# Shaping an antibody Fv around a loop of HypC

A phenylalanine, set in a loop just after a proline and a valine, marks the site studied here on the hydrogenase isoenzymes formation protein HypC from Planctomycetota. The binder is an antibody Fv with heavy (HC) and light (LC) chains, each numbered sequentially. Every structure and binding outcome described here is computed, not measured.

Target: MCLGVPGQVVEWLDRDPVFGRASIEFEGVRRVCHMACVPHAEVGEYVVVHAGIAISLIDSAEAQRLLDELRTLGLDDELPSTGDENRLDTASGELSP

Starting Fv: VH: EVHLLESGGNLVQPGGSLRLSCAASGFTFIITLMSWVRQAPGKGLEWVSGVTLLTDSTDYADAVKGRFTITRDNSKNTLYLQMNSLRAEDTAIYYCAKTERGLFESFRVSWGQGTLVTVSS VL: DIQMTQSPSSLSASVGDRVTITCQASQDISNTLAWYQQKPGKAPELRIYDASTLYTGVPSRFSGSGSGTDFTFTISSLQPEDIATYYCQQRYSYPYTFGPGTKVDIK

In silico complex, binder last:
Amino acid sequence: MCLGVPGQVVEWLDRDPVFGRASIEFEGVRRVCHMACVPHAEVGEYVVVHAGIAISLIDSAEAQRLLDELRTLGLDDELPSTGDENRLDTASGELSP
Amino acid sequence: EVHLLESGGNLVQPGGSLRLSCAASGFTFIITLMSWVRQAPGKGLEWVSGVTLLTDSTDYADAVKGRFTITRDNSKNTLYLQMNSLRAEDTAIYYCAKTERGLFESFRVSWGQGTLVTVSS
Amino acid sequence: DIQMTQSPSSLSASVGDRVTITCQASQDISNTLAWYQQKPGKAPELRIYDASTLYTGVPSRFSGSGSGTDFTFTISSLQPEDIATYYCQQRYSYPYTFGPGTKVDIK
């Protein structure tokens, strides 16, 4: 089971209230996430992500606190690495599986 | 291998009520929407209502708000549409649809065969 | 609610012709538009989503384009099995409204 990982909304790929997806940035690495739980999130806001789903909005201070907790507990391998960014194609959401 | 089967369509008088059922089987992705879409005879498609499986969020077309209620029974894997205060303009074939999406995959959309609702005196 | 319009309401074309259908939204919907094909007596089938992405198994003669308010659906070389009514659907906000449809026939 993966812990919730804080990330920042960079770009919405599509705004469907159910099937909407956004690119979320985790320490310089971007991943596409489902936004069904946070359909009103705006670019620049922070979210907690688990299993590819943005579960909730959080403020920047809480995002930093959660990130620090992950690092303190030795769980920062839940964060995407810089090597993973090579799998993001574009901000348009044309990602290879 | 997703199968959807609607039932409950009938002839009913204006002001009456009817409950439609949609029995679903098959595999479900993480993000799934169950919907009712209707089509009056000789007319186009009209989205009626939907419910998400992840958050149980529901929504309705303006024409049916306050009269129709979408629900589901997880134990029976069944979607319902309770239709109250029926009007002649609600006459249509009612389709059940299941829409699913993975992170990097296309939509998967499944439709039932439809069930006919006729509202007339 | 977002209103959707389509042009033309119907058309006839010969096998092999290029067919173009347009769809307009009453407000900016980004790329959150789907195209469905419905044959008589059958449920609709998804052909294009996210304005331009082909649904799995859909032949490459189908394509979609557009963003914002103006969208186009194209069949590059019409085949007999493409006789159907085509609907656009916005998926930007609830309710997920459909366009009125475009009936495509063979001459």

At the start, HC side chains surround the target's Val18 and Phe19, while LC side chains meet Arg15, Asp16 and Pro17. Each step makes replacements in the template, the best design so far, and is judged against it. Residues labelled HC or LC are the binder's; all others are the target's.

## Around Pro17, Val18 and Phe19

Step 1. If HC p.Thr52Asn and HC p.Phe107Leu are introduced, binding is predicted to improve. HC Asn52 rests against Val18 as the threonine does, and HC Leu107 keeps the contact with Phe19, so that contact needs no aromatic partner. Elsewhere, LC Asn31 gains a hydrogen bond to the Leu13 backbone. Neither replacement can be credited alone, and both enter the template.

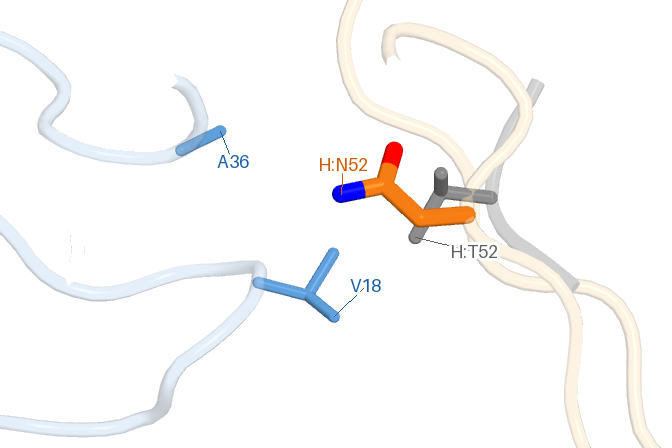
HC p.Thr52Asn near Val18 and Ala36, with the old binder laid onto the new pose, the old side chain gray, the new one orange and target residues blue. Here and below, any dashes link polar atoms that lie close in one sampled model; the text follows the consensus of the predictions, so the two can differ.

Step 2. LC p.Tyr94Phe, placed in the template, shifts predicted binding favorably. The tyrosine lies against Pro17, whereas the phenylalanine reaches both Pro17 and Val18, although HC Asn52 loses its Val18 contact. A ring without a hydroxyl probably suits these two nonpolar side chains better. The replacement is carried forward.

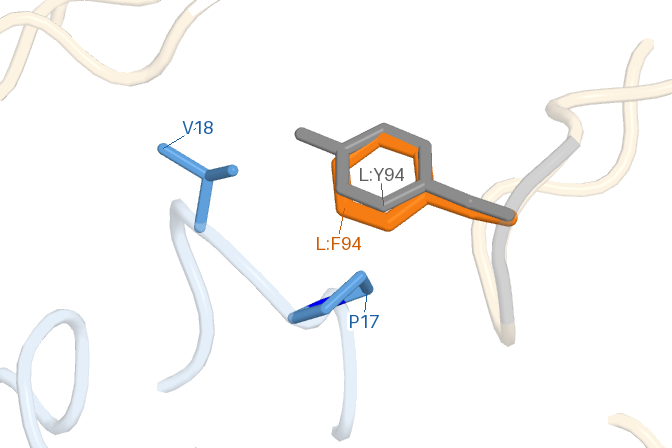
LC p.Tyr94Phe beside Pro17 and Val18.

Step 3. In simulations, the variant with HC p.Ile31Leu and LC p.Tyr96Phe is predicted to bind less favorably than the template. HC Ile31 spans Val18, Phe19, His34, Ala36 and Ile53, but the differently branched leucine keeps only Phe19 and His34. LC Phe96 still meets Pro17, yet lacks the hydroxyl that hydrogen-bonds to Asp16. Val18 also trades LC Phe94 for HC Asn52. Either replacement could explain the decline, and neither is kept.

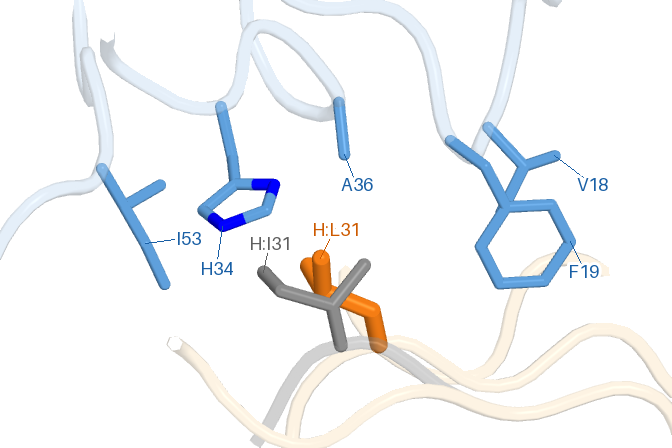
HC p.Ile31Leu with Val18, Phe19, His34, Ala36 and Ile53.

Step 4. Once LC p.Ser93Gly is in the sequence, predicted affinity is essentially unchanged. Serine and glycine both only graze Pro17, so this side chain seems to contribute little. The template keeps serine.

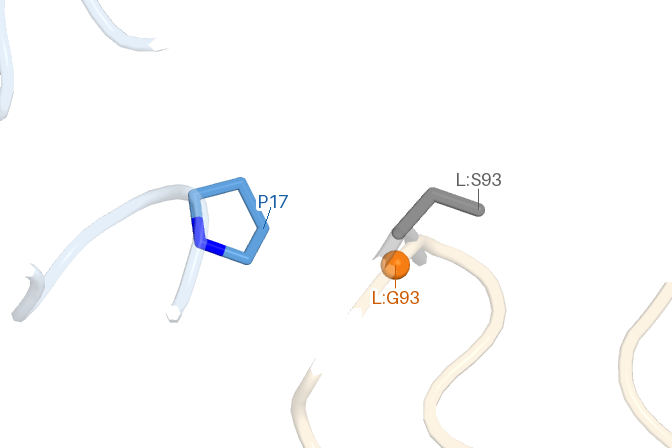
LC p.Ser93Gly near Pro17.

Step 5. With HC p.Leu33Ile and LC p.Asp50Ser, the modelled hold on the target is far looser. HC Leu33 touches Val18 and Phe19, while isoleucine, which branches nearer the backbone, reaches only Val18. LC Ser50 removes a like charge near Asp14 but also gives up contact with it. In addition, LC Phe94 leaves Pro17 and Val18, and LC Tyr96 loses its bond to Asp16. Any electrostatic relief appears outweighed, and the pair is dropped.

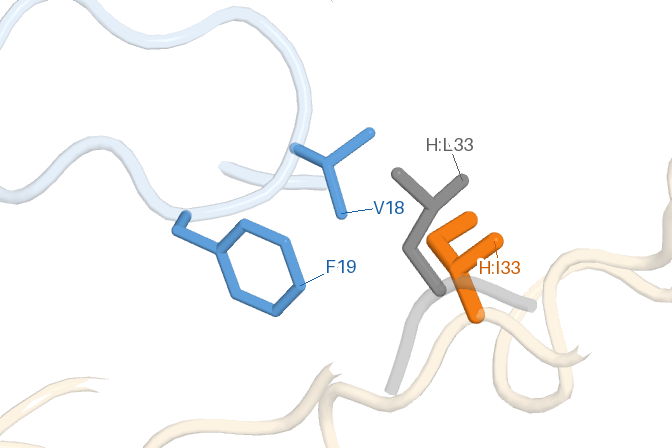
HC p.Leu33Ile beside Val18 and Phe19.

Step 6. The variant with HC p.Thr28Asn and LC p.Phe94Thr is expected to lose much of its affinity. HC position 28 has no lasting target contact with either residue. LC Thr94 loses both Pro17 and Val18, making this small, polar side chain the likelier cause. HC Asn52 picks up Val18, and LC Asp50 parts from Asp14. The template stands.

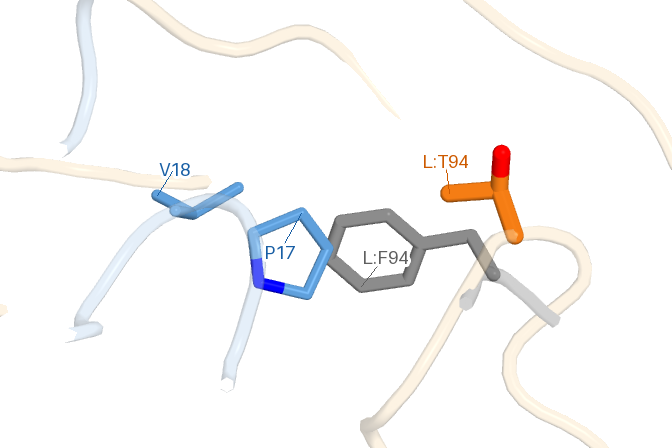
LC p.Phe94Thr with Pro17 and Val18.

## His34 and the target's C-terminal stretch

Step 7. If HC p.Leu103Ile is introduced, predicted binding stays about the same. The leucine lies against His34 and hydrogen-bonds to it through the backbone, while isoleucine only brushes His34 and Ala51. Those lost contacts apparently count for little, and leucine stays.

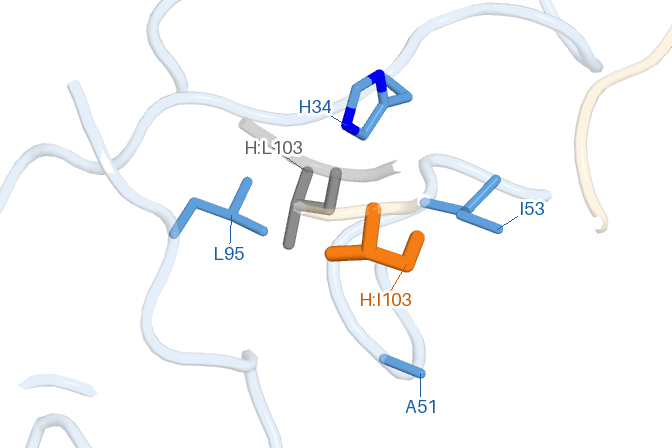
HC p.Leu103Ile with His34, Ala51, Ile53 and Leu95, the old binder laid onto the new pose.

Step 8. HC p.Phe27Val and LC p.Ser93Ile together leave computed binding roughly where it is. Neither residue at HC position 27 holds a consistent target contact in this comparison, and LC Ile93 merely skims Pro17, as serine and glycine do. HC Asn52 gains contact with Val18 without evident benefit. Neither replacement is adopted.

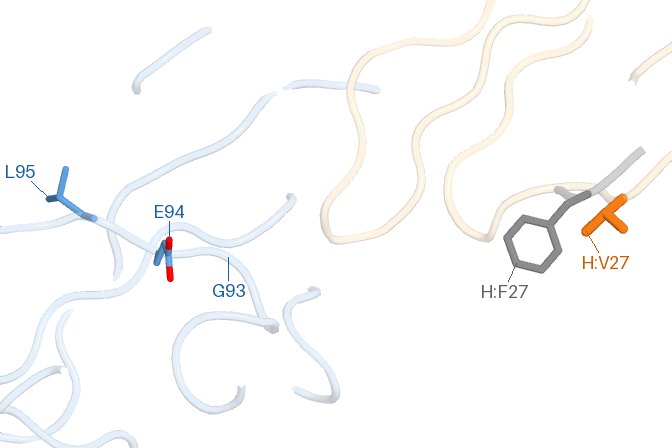
HC p.Phe27Val with Gly93, Glu94 and Leu95.

## Between Asp14, Phe19 and Arg21

Step 9. In the modelled complex, the variant with HC p.Asn52Pro and HC p.Arg101Ile is expected to bind less favorably. HC Arg101 forms a salt bridge with Asp14, hydrogen-bonds to the Phe19 backbone and lies against Phe19, His34 and the like-charged Arg21. Isoleucine retains only the nonpolar contact with Phe19. HC Pro52 sits against Val18 more closely than the asparagine, but proline restricts the backbone and cannot donate a hydrogen bond.

The pose shifts: HC Phe29 meets Glu94 and HC Glu105 meets Leu88, while HC Ile31 loses Val18, HC Leu107 loses Phe19 and HC Leu103 loses its bond to His34. This rearrangement cannot be assigned to one replacement, and both are discarded.

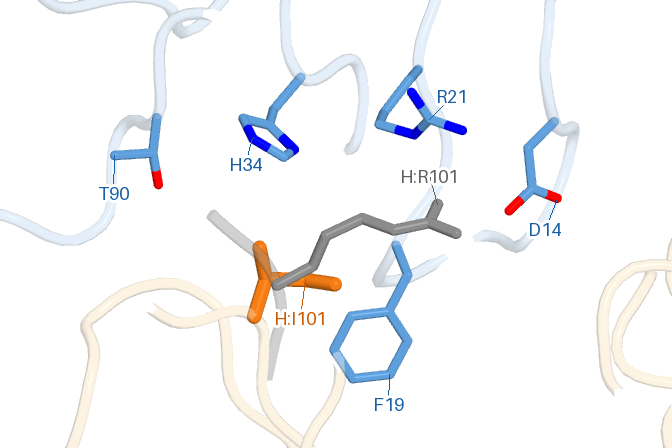
HC p.Arg101Ile with Asp14, Phe19, Arg21 and His34.

Step 10. Once HC p.Arg101Leu and LC p.Tyr55Gln are in the sequence, predicted affinity is higher. HC Leu101 also keeps only Phe19, and LC position 55 stays clear of the target. This time HC Asn52 gains a hydrogen bond to the Ala36 backbone, and HC Glu105 gains one to His34, as the HC Leu103 bond disappears. LC Thr32 moves from Arg15 to Asp16, and LC Asp50 loses contact with Asp14.

The salt bridge is therefore dispensable here, perhaps because it comes with repulsion from Arg21. Isoleucine removes that charge too, so its different shape or the accompanying proline may explain step 9. Both new replacements join the template.

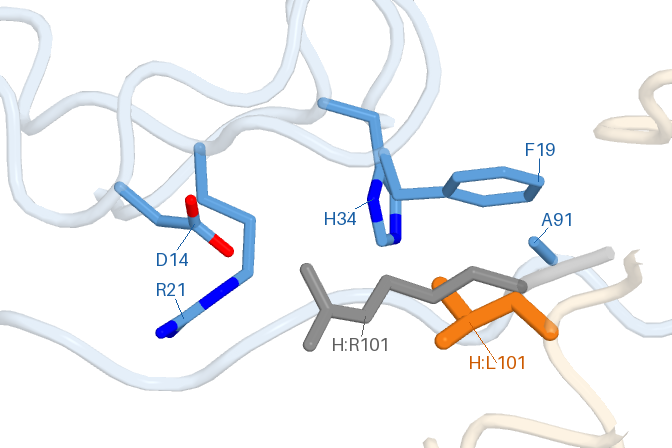
HC p.Arg101Leu with Asp14, Phe19, Arg21 and His34.

## The rim of Phe19 and its neighbors

Step 11. With HC p.Thr99Ser and HC p.Glu105Asp, the predicted hold is far looser. In the template, HC Thr99 touches Phe19, and HC Glu105 bonds to His34 and lies along Leu88. Each replacement removes a carbon and could leave its partner out of reach, but the variant yields no reliable pose in which to check. Neither is kept.

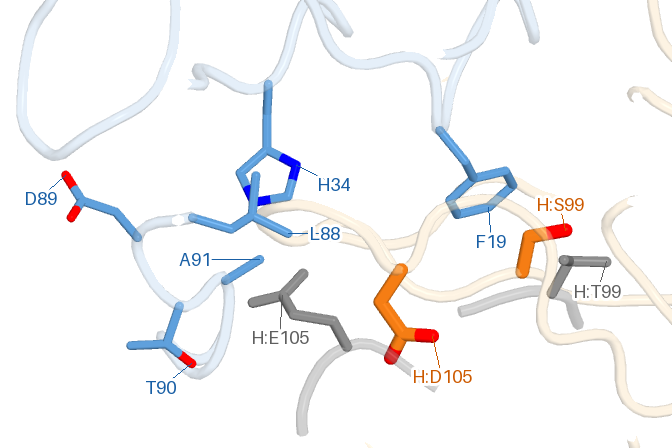
HC p.Thr99Ser and HC p.Glu105Asp with Phe19, His34 and Leu88, the variant laid onto the earlier design's pose.

Step 12. The variant with HC p.Leu33Tyr and LC p.Phe94Met is expected to lose affinity. HC Tyr33 retains Val18 and Phe19, while LC Met94 keeps Pro17 but misses Val18. HC Ile31 also loses Val18, and the hydrogen bonds from HC Asn52 to Ala36 and HC Glu105 to His34 vanish. The bulkier tyrosine may displace its neighbors, or flexible methionine may substitute poorly for a ring. The template is unchanged.

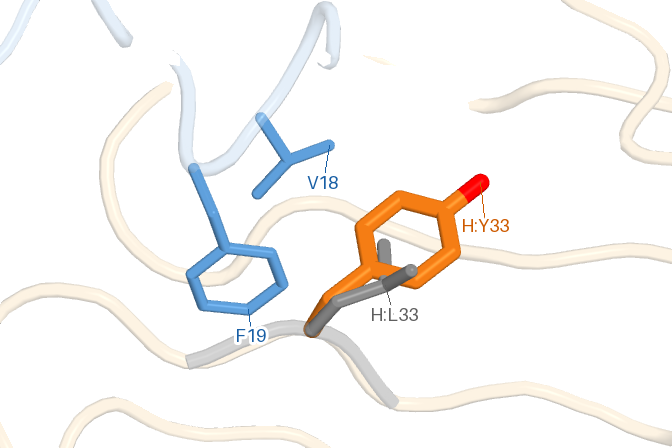
HC p.Leu33Tyr beside Val18 and Phe19.

Step 13. If HC p.Thr99Ser is introduced alone, binding is predicted to weaken sharply. Again no dependable pose emerges. Serine lacks only threonine's methyl group, which suggests that this group supports the fit against Phe19 or the shape of the binder's loop. This replacement could account for step 11 by itself, leaving the effect of HC Asp105 unknown. Threonine stays.

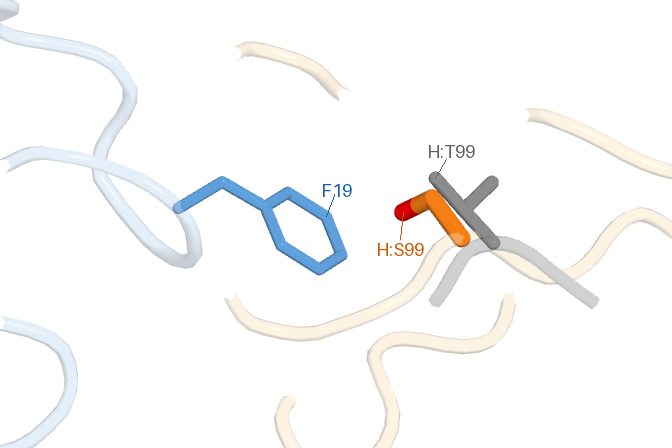
HC p.Thr99Ser near Phe19, the variant laid onto the earlier design's pose.

Step 14. HC p.Ile31Ala and LC p.Thr32Gln shift computed binding very unfavorably. In the template, HC Ile31 bridges Val18, Phe19, His34 and Ile53, and LC Thr32 rests against Asp16. Alanine is probably too small for that span, and glutamine may crowd the target's loop, but the variant's pose is too uncertain to tell. Both are set aside.

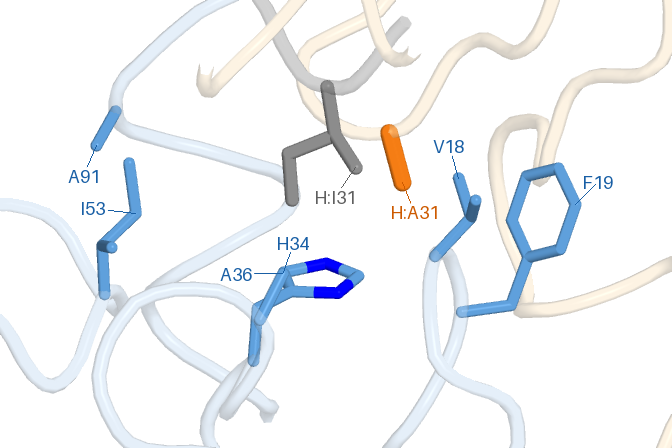
HC p.Ile31Ala with Val18, Phe19, His34, Ala36 and Ile53.

Step 15. In simulations, the variant with HC p.Thr32Ala and LC p.Tyr96Arg is predicted to bind far less favorably. HC Thr32 makes only glancing contact with Val18 and Phe19, whereas LC Tyr96 bonds to Asp16 and lies against Pro17. Arginine might seem a natural partner for Asp16, but it lacks the ring, and LC Arg91 already pairs with that carboxylate in the template. With no settled pose, the cause remains open, and the pair is dropped.

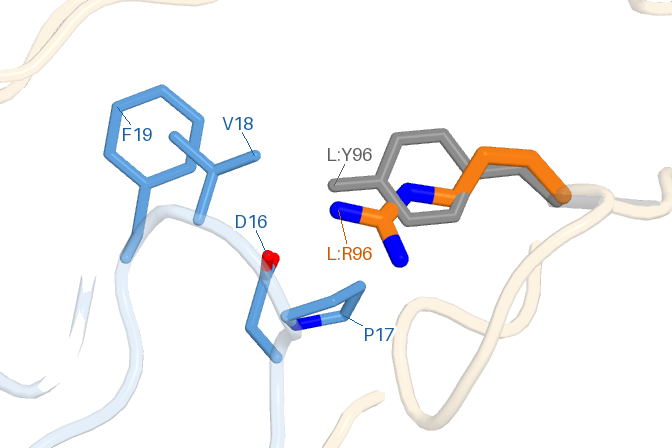
LC p.Tyr96Arg with Asp16, Pro17, Val18 and Phe19, the variant laid onto the earlier design's pose.

## What the HypC site asks of a binder

The best design comes from step 10 and carries HC p.Thr52Asn, p.Arg101Leu and p.Phe107Leu with LC p.Tyr55Gln and p.Tyr94Phe. It is predicted to bind far better than the start, with moderate confidence in the modelled interface.

Final Fv: VH: EVHLLESGGNLVQPGGSLRLSCAASGFTFIITLMSWVRQAPGKGLEWVSGVNLLTDSTDYADAVKGRFTITRDNSKNTLYLQMNSLRAEDTAIYYCAKTELGLFESLRVSWGQGTLVTVSS VL: DIQMTQSPSSLSASVGDRVTITCQASQDISNTLAWYQQKPGKAPELRIYDASTLQTGVPSRFSGSGSGTDFTFTISSLQPEDIATYYCQQRYSFPYTFGPGTKVDIK

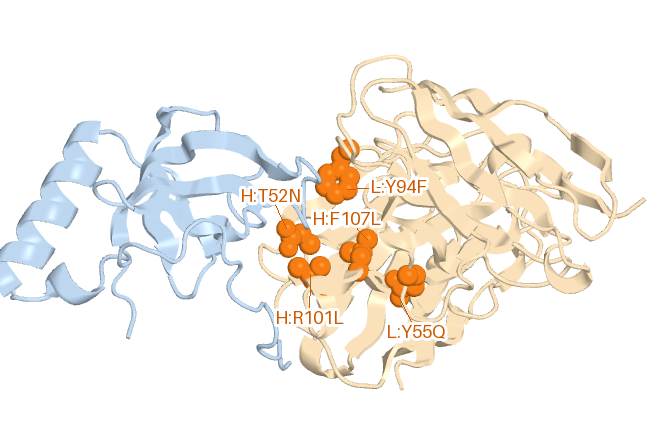
The final complex, with the target pale blue, the binder pale orange and side chains that differ from the start as orange spheres.

The predictions favor a close, mostly aliphatic collar around Phe19, made of HC Ile31, Leu33, Thr99, Leu101 and Leu107. HC Ile31 and Leu33 also cover Val18, and LC Phe94 lays a nonpolar ring across Pro17 and Val18. Around this core, the favored design has polar partners: LC Arg91 and Tyr96 for Asp16, HC Asn52 for the Ala36 backbone and HC Glu105 for His34. LC position 93 tolerates very different sizes, and HC position 103 accepts either leucine or isoleucine.

The clearest things to avoid are serine at HC position 99 and, by a smaller margin, a ring hydroxyl at LC position 94. Paired replacements also argue, less conclusively, against resizing or rebranching HC Ile31 and Leu33, giving up the ring at LC position 94, or replacing LC Tyr96. Overall, the predictions favor a precise nonpolar fit around Pro17, Val18 and Phe19, even where a salt bridge to Asp14 is lost.